The starting design is an antibody Fv set against a polymerase beta nucleotidyltransferase domain-containing protein from Campylobacterota. Its heavy chain (HC) makes most of the contact, with the light chain (LC) at one edge. Every structure here comes from a model, and every effect on binding is a prediction from scoring those structures, not a measurement.

Target: MKKKLIEILGADDNVQFAYLFGSYADDSFTEKSDVDIAVYLYDHSFDAKISLHHTLEKALYKDVDMVCLNEVKNIYLLENILNNGILMKDHEDRDFFEVKKQHEIIDFKNFKRYIDAA

Starting design: VH: QVQLVQSGAEVKKPGASVKVSCKASGYTFTSHTLHWVRQAPGQGLEWMGRIETDEGFTKYAPRLQDRVTMTRDTSTSTVYMELSSLRSEDTAVYYCARLEVIPGPTLAYWGQGTTVTVSS VL: DVVMTQSPLSLPVTLGQPASISCKSSQSLLKSNGKTSLNWFQQRPGQSPRRLIYEASNRFSGVPDRFSGSGSGTDFTLKISRVEAEDVGVYYCMQNYGSPYTFGQGTRLEIK

Predicted complex (target, then binder):
Amino acid sequence: MKKKLIEILGADDNVQFAYLFGSYADDSFTEKSDVDIAVYLYDHSFDAKISLHHTLEKALYKDVDMVCLNEVKNIYLLENILNNGILMKDHEDRDFFEVKKQHEIIDFKNFKRYIDAA
Amino acid sequence: QVQLVQSGAEVKKPGASVKVSCKASGYTFTSHTLHWVRQAPGQGLEWMGRIETDEGFTKYAPRLQDRVTMTRDTSTSTVYMELSSLRSEDTAVYYCARLEVIPGPTLAYWGQGTTVTVSS
Amino acid sequence: DVVMTQSPLSLPVTLGQPASISCKSSQSLLKSNGKTSLNWFQQRPGQSPRRLIYEASNRFSGVPDRFSGSGSGTDFTLKISRVEAEDVGVYYCMQNYGSPYTFGQGTRLEIK
């Protein structure tokens, strides 16, 4: 499954970088588990996202929960993807993205501690 | 309904810089990467680079990477291309163009072009 | 950089007759998913480029049936089955296989 996912994402020019996360990343998956995939896209229009999602489900014969990293606001979701995800496709901008987002995660957690301590 | 409207013509002296704008409308600005392509008088098309509009990640043509800077302002749905250390060879029409991947990847929508003239 | 070479550079054609434009790439444009990263554009006099063909052979919506693209690997052809007055302009092939994107020199189509 992971090798096939690398091939599909690697061949798709719209995918800049991508991660597998969730139960398939930590091998806790069951037969009913969704395949959790996070993608950073050059074109993340509705049609482009639906097209990629369909391609992934068709190729894997499994339900796919696709997260568009361009649009993620949930800090805890983002942290899980970056810290526990398996890189499926790399790009030179991925390092910069991770550094920026890890700083945002740290800043959010520090602010949360400050508010909770008040 | 998708429109890319560029700033007006510019006349510059060698050694100066120029900053061309491209204002997008008719779609969600951050959903598509924007590209810049130029065309010298009587010449063909030359790809200059692209900017991804969410985080502002750029890729430039190697010939130009030392002189070109692309930025975006999501609050105004506008992309900018700045070319520094201008030479007479930089005289061209500068186009912005929007990447689409459906039905297949291409530069699908183009701005009207901005004429930049570099002369002493 | 992938070099794109077009021929002819100037193509005078009689109205109603066919036209054929060649484009050759310095390397294969075939991707591992079986798709070919070759596009065709039309630029009418005084206008911005306009998309015609994607993935070597697929017409964009609104492009007349008289336009067809073909080819594989490194050799590509744009054909116009019957040239009309509105077809006057410069035609470019472009590879988007990799960065930087590169264009052919252009083929100027004119009515003789």

Residues are numbered sequentially along each chain, not by an antibody scheme. CDR-H1 pairs backbone to backbone with the target loop running from Tyr42 to His44. CDR-H2 covers target Tyr40 on the adjoining strand and reaches the helical stretch from Glu92 to Lys101. CDR-H3 lies against target Asn14, Asp43, Asp47 and Ala48, while CDR-L1 meets target Ala11 and Asp13. Each trial alters the working design, meaning the best so far, and is compared with it.

Q: HC Leu99, in CDR-H3, only grazes target Tyr42 and Asp43. What does HC L99F do?

A: Predicted affinity rises. Phe99 rests against both residues, and nearby HC Val101 gains contact with target Ala48. The larger ring probably fills space that leucine leaves open. L99F joins the working design.

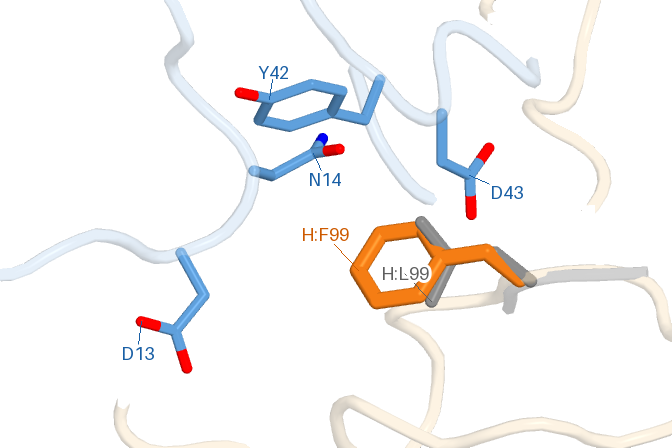
HC L99F beside target Asp13, Asn14, Tyr42 and Asp43, with the old side chain gray, the new one orange and target residues blue. Dashes in these pictures mark polar contacts in a single prediction; the text follows the consensus of the predictions, so the two can differ.

Q: HC Ile102, in CDR-H3, leans on helical target residues Asp47 and Ala48. How does HC I102S fare?

A: The predicted effect is neutral, and Ile102 stays. Serine only skims target Asp43, Asp47 and Ala48. The lost packing may be worth little, or may be offset by placing a polar group near these acids.

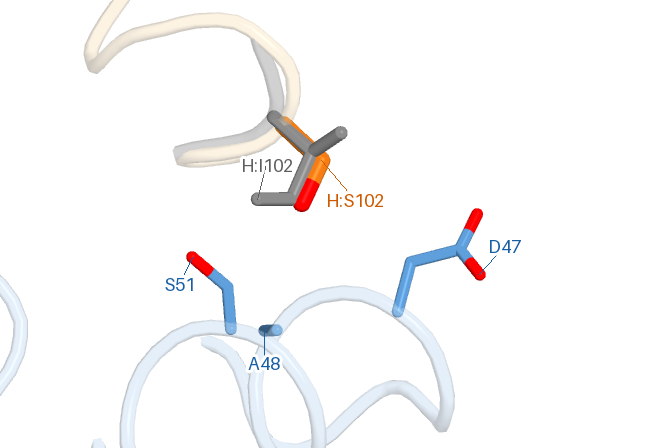
HC I102S with target Asp47, Ala48 and Ser51.

Q: HC Glu55, in CDR-H2, lies against target Tyr40 and Lys100 and forms salt bridges with Lys100 and Lys101. What follows from HC E55R?

A: The variant is inferior by the score. Arg55 hydrogen-bonds to target Gln16 and Tyr40 and still touches the tyrosine, but the salt bridges vanish. HC Glu52 also shifts from target Tyr40 toward Gln16, Tyr42 and the like-charged Asp93. The target's lysines probably favor an acidic partner, and Glu55 is retained.

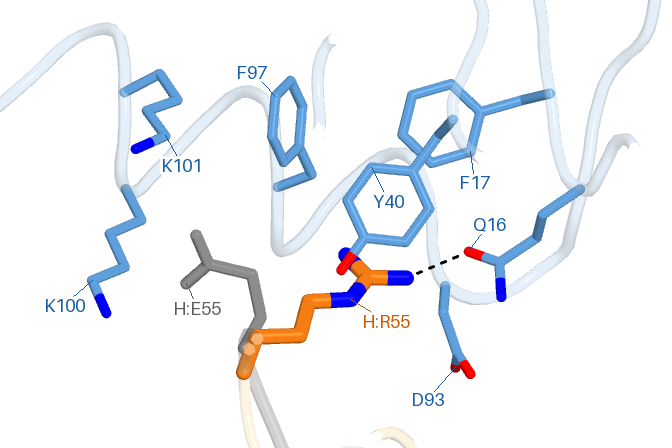
HC E55R with target Gln16, Tyr40, Lys100 and Lys101.

Q: HC His32, in CDR-H1, sits against target Asp43. What happens with HC H32Q?

A: Predicted affinity falls, so His32 remains. Gln32 keeps the contact and adds a hydrogen bond to Asp43, while LC Lys31 settles against target Asp13. These contacts do not explain the decline, and they show that an added hydrogen bond need not be a net gain.

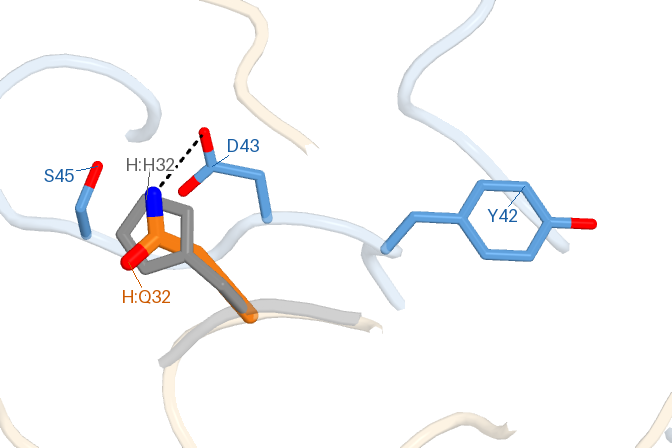
HC H32Q with target Tyr42, Asp43 and Ser45.

Q: LC Lys31, in CDR-L1, forms a salt bridge with target Asp13. What is the effect of LC K31Y?

A: The predicted effect is negative. Tyrosine lies against Asp13 but has no positive charge to offer it. Packing apparently cannot replace the ion pair, and the working design keeps lysine.

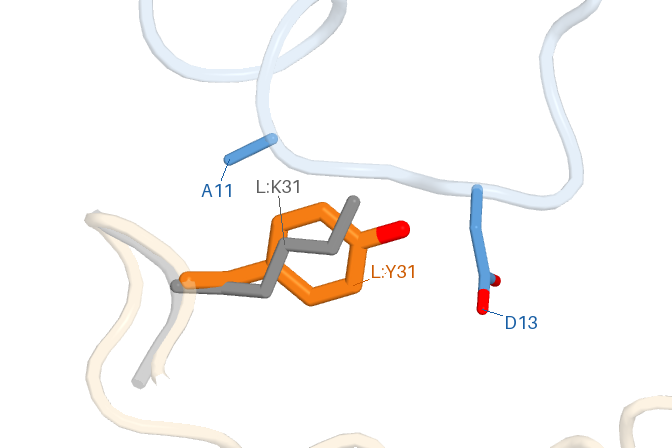
LC K31Y with target Ala11 and Asp13.

Q: HC Thr33, in CDR-H1, nestles against target Tyr42 and hydrogen-bonds to its backbone through both main chain and hydroxyl. How does HC T33N compare?

A: It is far inferior by the score and is dropped. The model cannot place the antibody reliably, so there are no new contacts to interpret. Asparagine is also polar, but its longer, differently shaped side chain may be unable to reproduce threonine's fit.

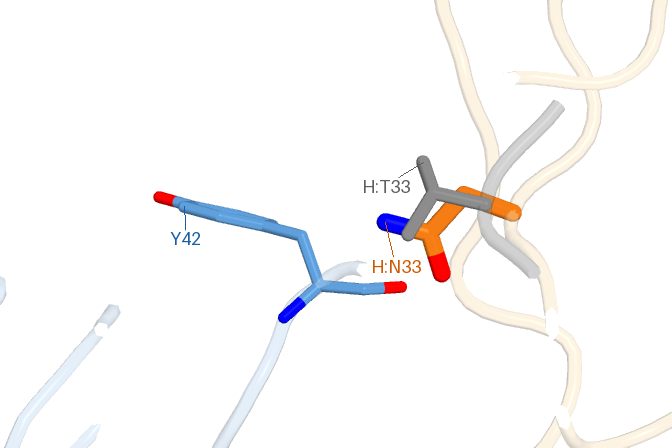
HC T33N with target Tyr42.

Q: HC T33I puts another beta-branched residue in place of the threonine that bonds to target Tyr42. What results?

A: Predicted affinity falls sharply, and Thr33 stays. Ile33 finds no consistent contact, HC Arg50 loses target Tyr42, and HC Phe57 loses target Tyr40. Removing the hydroxyl while adding bulk probably pushes apart backbones that need to be close.

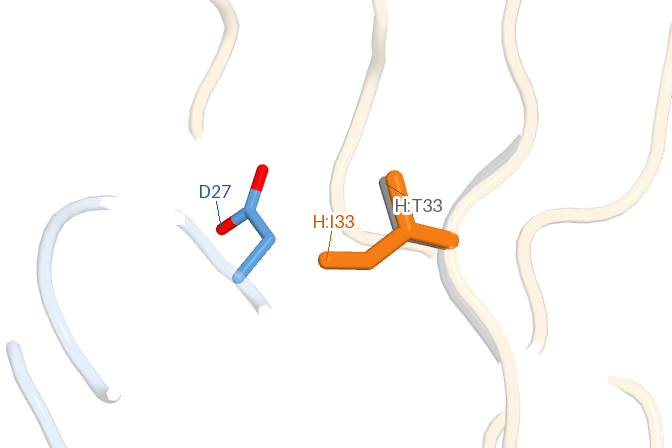
HC T33I with target Asp27, the old binder superimposed on the new pose.

Q: HC Glu100, in CDR-H3, makes only glancing contact with target Asp43. What does HC E100N change?

A: Predicted affinity holds about level, and the substitution is not adopted. Asn100 is just as marginal a neighbor of Asp43, although HC Pro105 now meets target Asp13. The negative charge at this position seems to matter little.

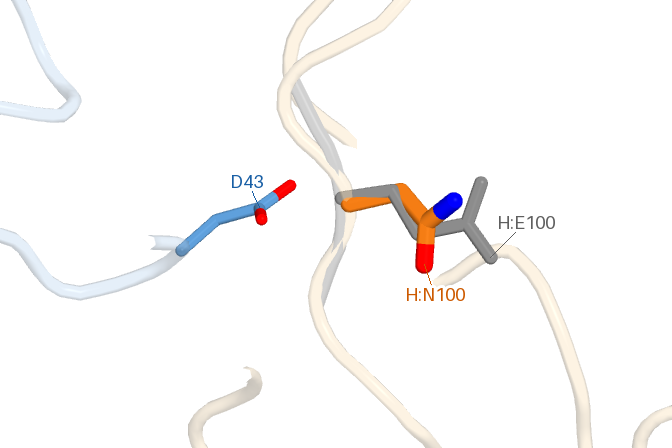
HC E100N with target Asp43.

Q: At that same light contact between HC Glu100 and target Asp43, how does HC E100F fare?

A: The predicted effect is strongly negative, so Glu100 remains. No dependable binding arrangement emerges, leaving no contacts to explain why. One possibility is that a bulky hydrophobic ring disturbs the shape of CDR-H3 where polar glutamate and asparagine both fit.

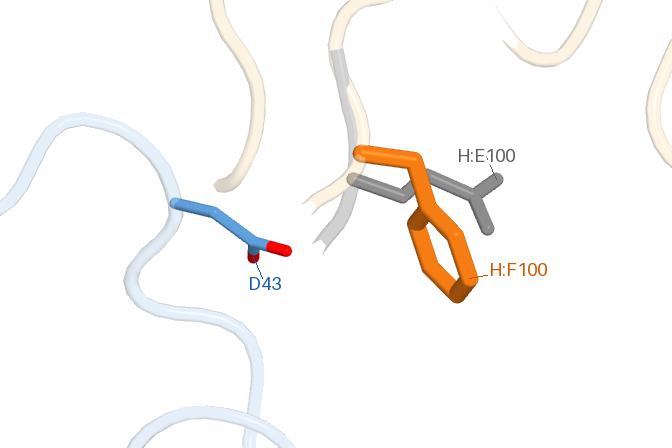
HC E100F with target Asp43.

Q: HC Thr33 offers its hydroxyl to the backbone of target Tyr42. What happens when HC T33V swaps that group for a methyl?

A: Predicted affinity falls, though less than with asparagine or isoleucine. Val33 preserves the backbone pairing and packing but lacks the side-chain hydrogen bond. HC Arg50 moves from target Tyr42 to Asp93, HC Glu52 approaches target Gln16 and Asp93, and HC Phe99 loses its packing against target Asp43. Since valine nearly matches threonine in shape, the comparison suggests that both shape and hydroxyl count. Thr33 is kept.

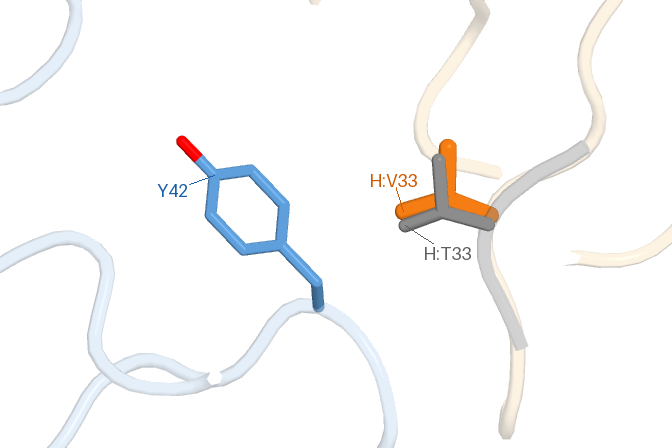
HC T33V with target Tyr42.

Q: HC Glu52, in CDR-H2, touches target Tyr40 and hydrogen-bonds to it. What comes of HC E52M?

A: This variant is superior by the score. Met52 lies against both target Tyr40 and Tyr42, and HC Asp54 takes over hydrogen bonding to Tyr40 while losing its packing against target His44. HC Arg50 leaves Tyr42 for a salt bridge with target Asp93. A flexible, nonpolar side chain probably suits the two aromatic rings, and removing an acid near Asp93 may also help. Those gains apparently outweigh the approach of HC framework Arg72 to the like-charged target Lys100. The working design now carries HC E52M/L99F.

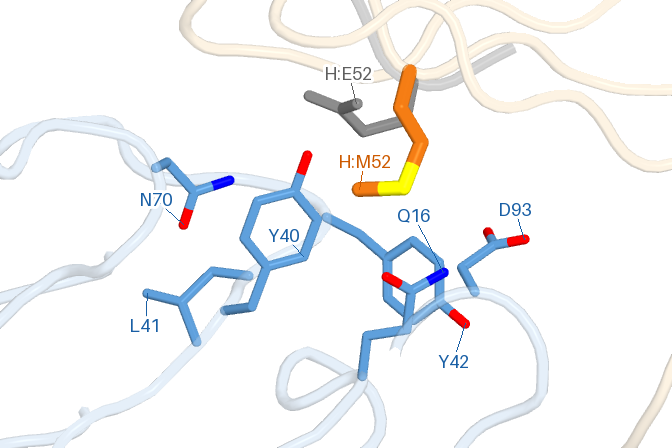
HC E52M with target Gln16, Tyr40, Tyr42 and Asp93.

Q: HC Ser31, in CDR-H1, rests on target His44, and their backbones share a hydrogen bond. What does HC S31D do?

A: The two designs are about equal by the score, so serine stays. Asp31 keeps these contacts and reaches target Ser45, but it comes close to the acidic target Glu71. Packing is also lost between HC His32 and target Asp43, and between LC Lys31 and target Asp13. Gains and losses may cancel.

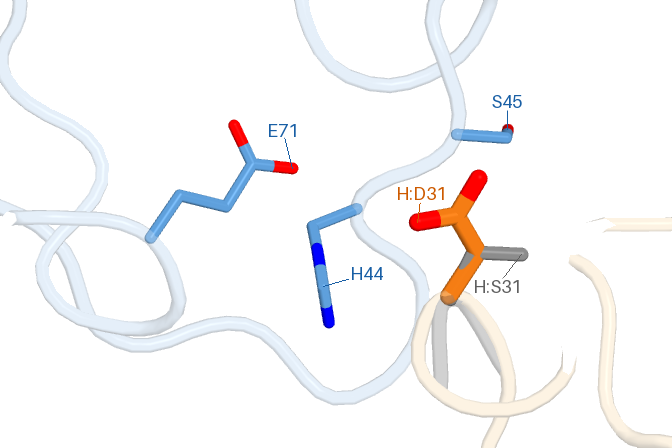
HC S31D with target His44, Ser45 and Glu71.

Q: LC Ser32, in CDR-L1, just brushes target Ala11. How does LC S32G compare?

A: Predicted affinity is essentially unchanged, and the substitution is left out. Glycine has similarly faint contact with Ala11, while LC Lys31 loses its packing against target Asp13. The serine side chain appears to contribute little at this edge.

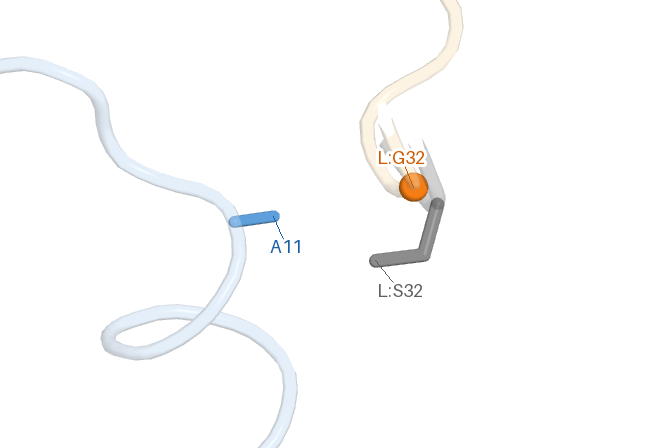
LC S32G with target Ala11.

Q: Returning to HC Ser31 and its pairing with target His44, what follows from HC S31N?

A: The predicted effect is negligible, and Ser31 remains. Asn31 keeps the backbone bond, adds a side-chain hydrogen bond to His44 and touches target Ser45, while HC His32 slips off target Asp43. Serine, aspartate and asparagine fare alike, which suggests that this position works mainly through its backbone.

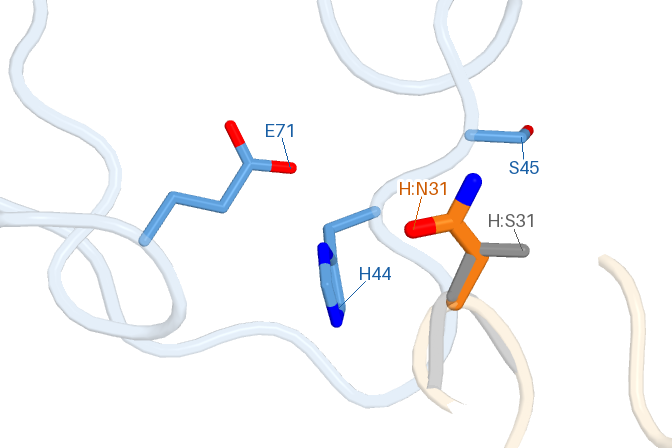
HC S31N with target His44, Ser45 and Glu71.

Q: HC Thr33 is still hydrogen-bonded to the backbone of target Tyr42, now with HC Met52 alongside. What is the effect of HC T33R?

A: Predicted affinity falls steeply, and threonine stays. Arg33 touches Tyr42 and bonds to target Gln16, but the bonds to the Tyr42 backbone are gone. HC Met52 loses Tyr42, and HC Asp54 loses its bond to target Tyr40. New contacts, including a salt bridge from HC Lys59 to target Asp93, do not compensate. Together with the other replacements, this points to a tight site that needs a compact side chain with a hydroxyl.

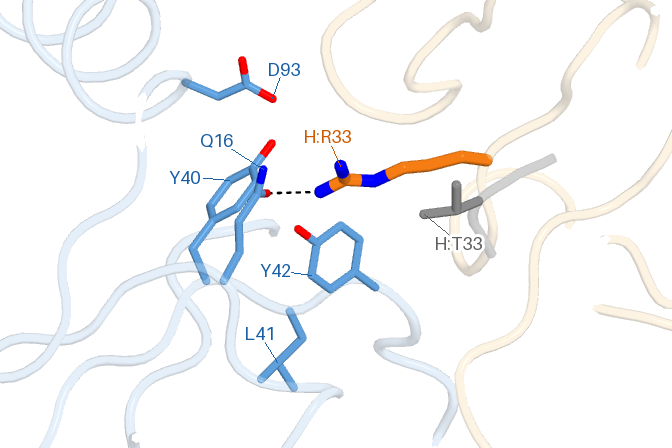
HC T33R with target Gln16, Tyr40, Tyr42 and Asp93.

Q: HC Phe57, in CDR-H2, spreads across target Tyr40, Asp93, Phe96 and Phe97. What happens with HC F57T?

A: By the score it is roughly a tie, and Phe57 is retained. Thr57 touches only Asp93 and Phe96, and HC Asp54 loses its hydrogen bond to target His44. The contacts do not explain this tolerance, but the aromatic ring seems dispensable.

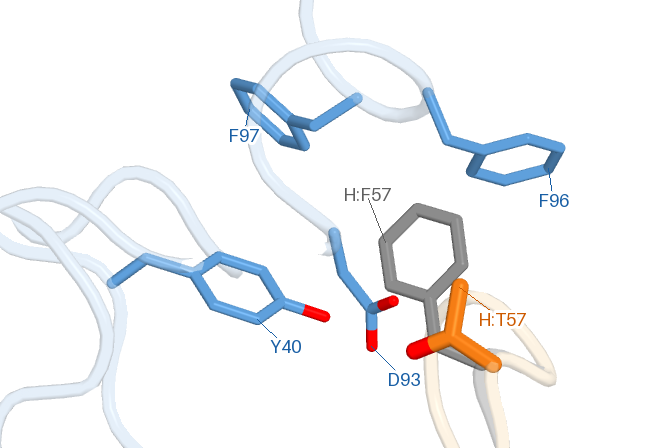
HC F57T with target Tyr40, Asp93, Phe96 and Phe97.

Q: HC Arg50, in CDR-H2, forms a salt bridge with target Asp93. How does HC R50D fare?

A: The predicted effect is large and negative, so arginine stays. Asp50 has no stable contact with the target. LC Lys31 loses its packing against target Asp13, and HC Arg72 moves away from target Lys100. Reversing the charge probably turns attraction into repulsion near the acidic target pair Glu92 and Asp93.

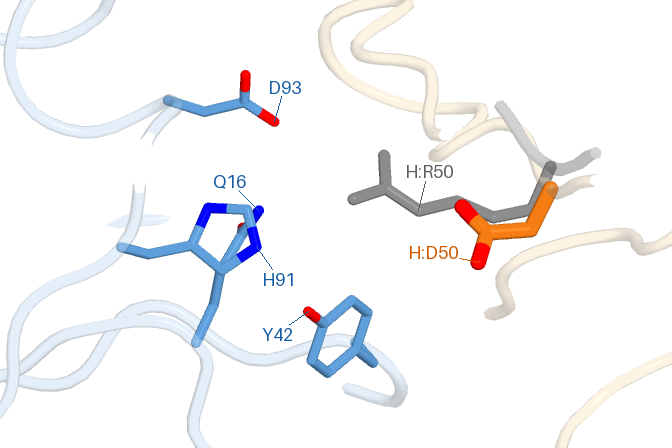
HC R50D with target Gln16, Tyr42, His91 and Asp93.

The best design overall is HC E52M/L99F, with the LC unchanged. It is far superior to the start by the score, and its interface is modelled with confidence.

Final design: VH: QVQLVQSGAEVKKPGASVKVSCKASGYTFTSHTLHWVRQAPGQGLEWMGRIMTDEGFTKYAPRLQDRVTMTRDTSTSTVYMELSSLRSEDTAVYYCARFEVIPGPTLAYWGQGTTVTVSS VL: DVVMTQSPLSLPVTLGQPASISCKSSQSLLKSNGKTSLNWFQQRPGQSPRRLIYEASNRFSGVPDRFSGSGSGTDFTLKISRVEAEDVGVYYCMQNYGSPYTFGQGTRLEIK

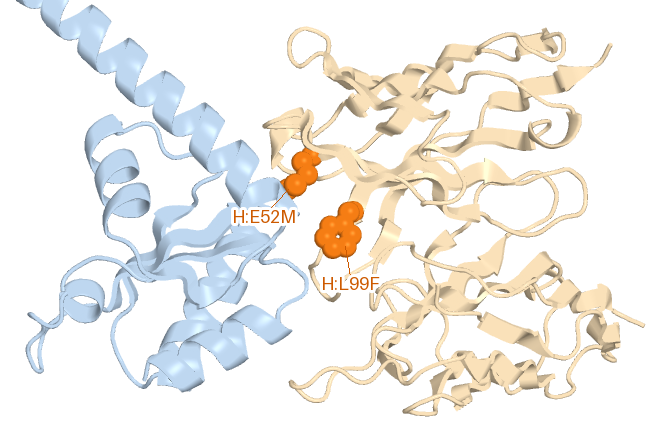
The whole final complex, with the target pale blue, the binder pale orange and the side chains of HC E52M/L99F as orange spheres.

Against this target, the predictions favor a binder that pairs closely with the backbone from Tyr42 to His44, with threonine at HC 33 supplying both a compact shape and a hydroxyl. Around that anchor they favor nonpolar packing: methionine at HC 52 against target Tyr40 and Tyr42, and phenylalanine at HC 99 against target Tyr42 and Asp43. Histidine is preferred to glutamine at HC 32. They also favor matched charges, with HC Arg50 facing target Asp93, HC Glu55 facing target Lys100 and Lys101, and LC Lys31 facing target Asp13.

HC positions 31, 57 and 102 and LC position 32 accept the substitutions tried without a predicted gain. The changes to avoid, on these predictions, are replacing HC Thr33, especially with something larger, reversing or removing the matched charges, and putting a bulky aromatic ring at HC 100, even though that position hardly meets the target.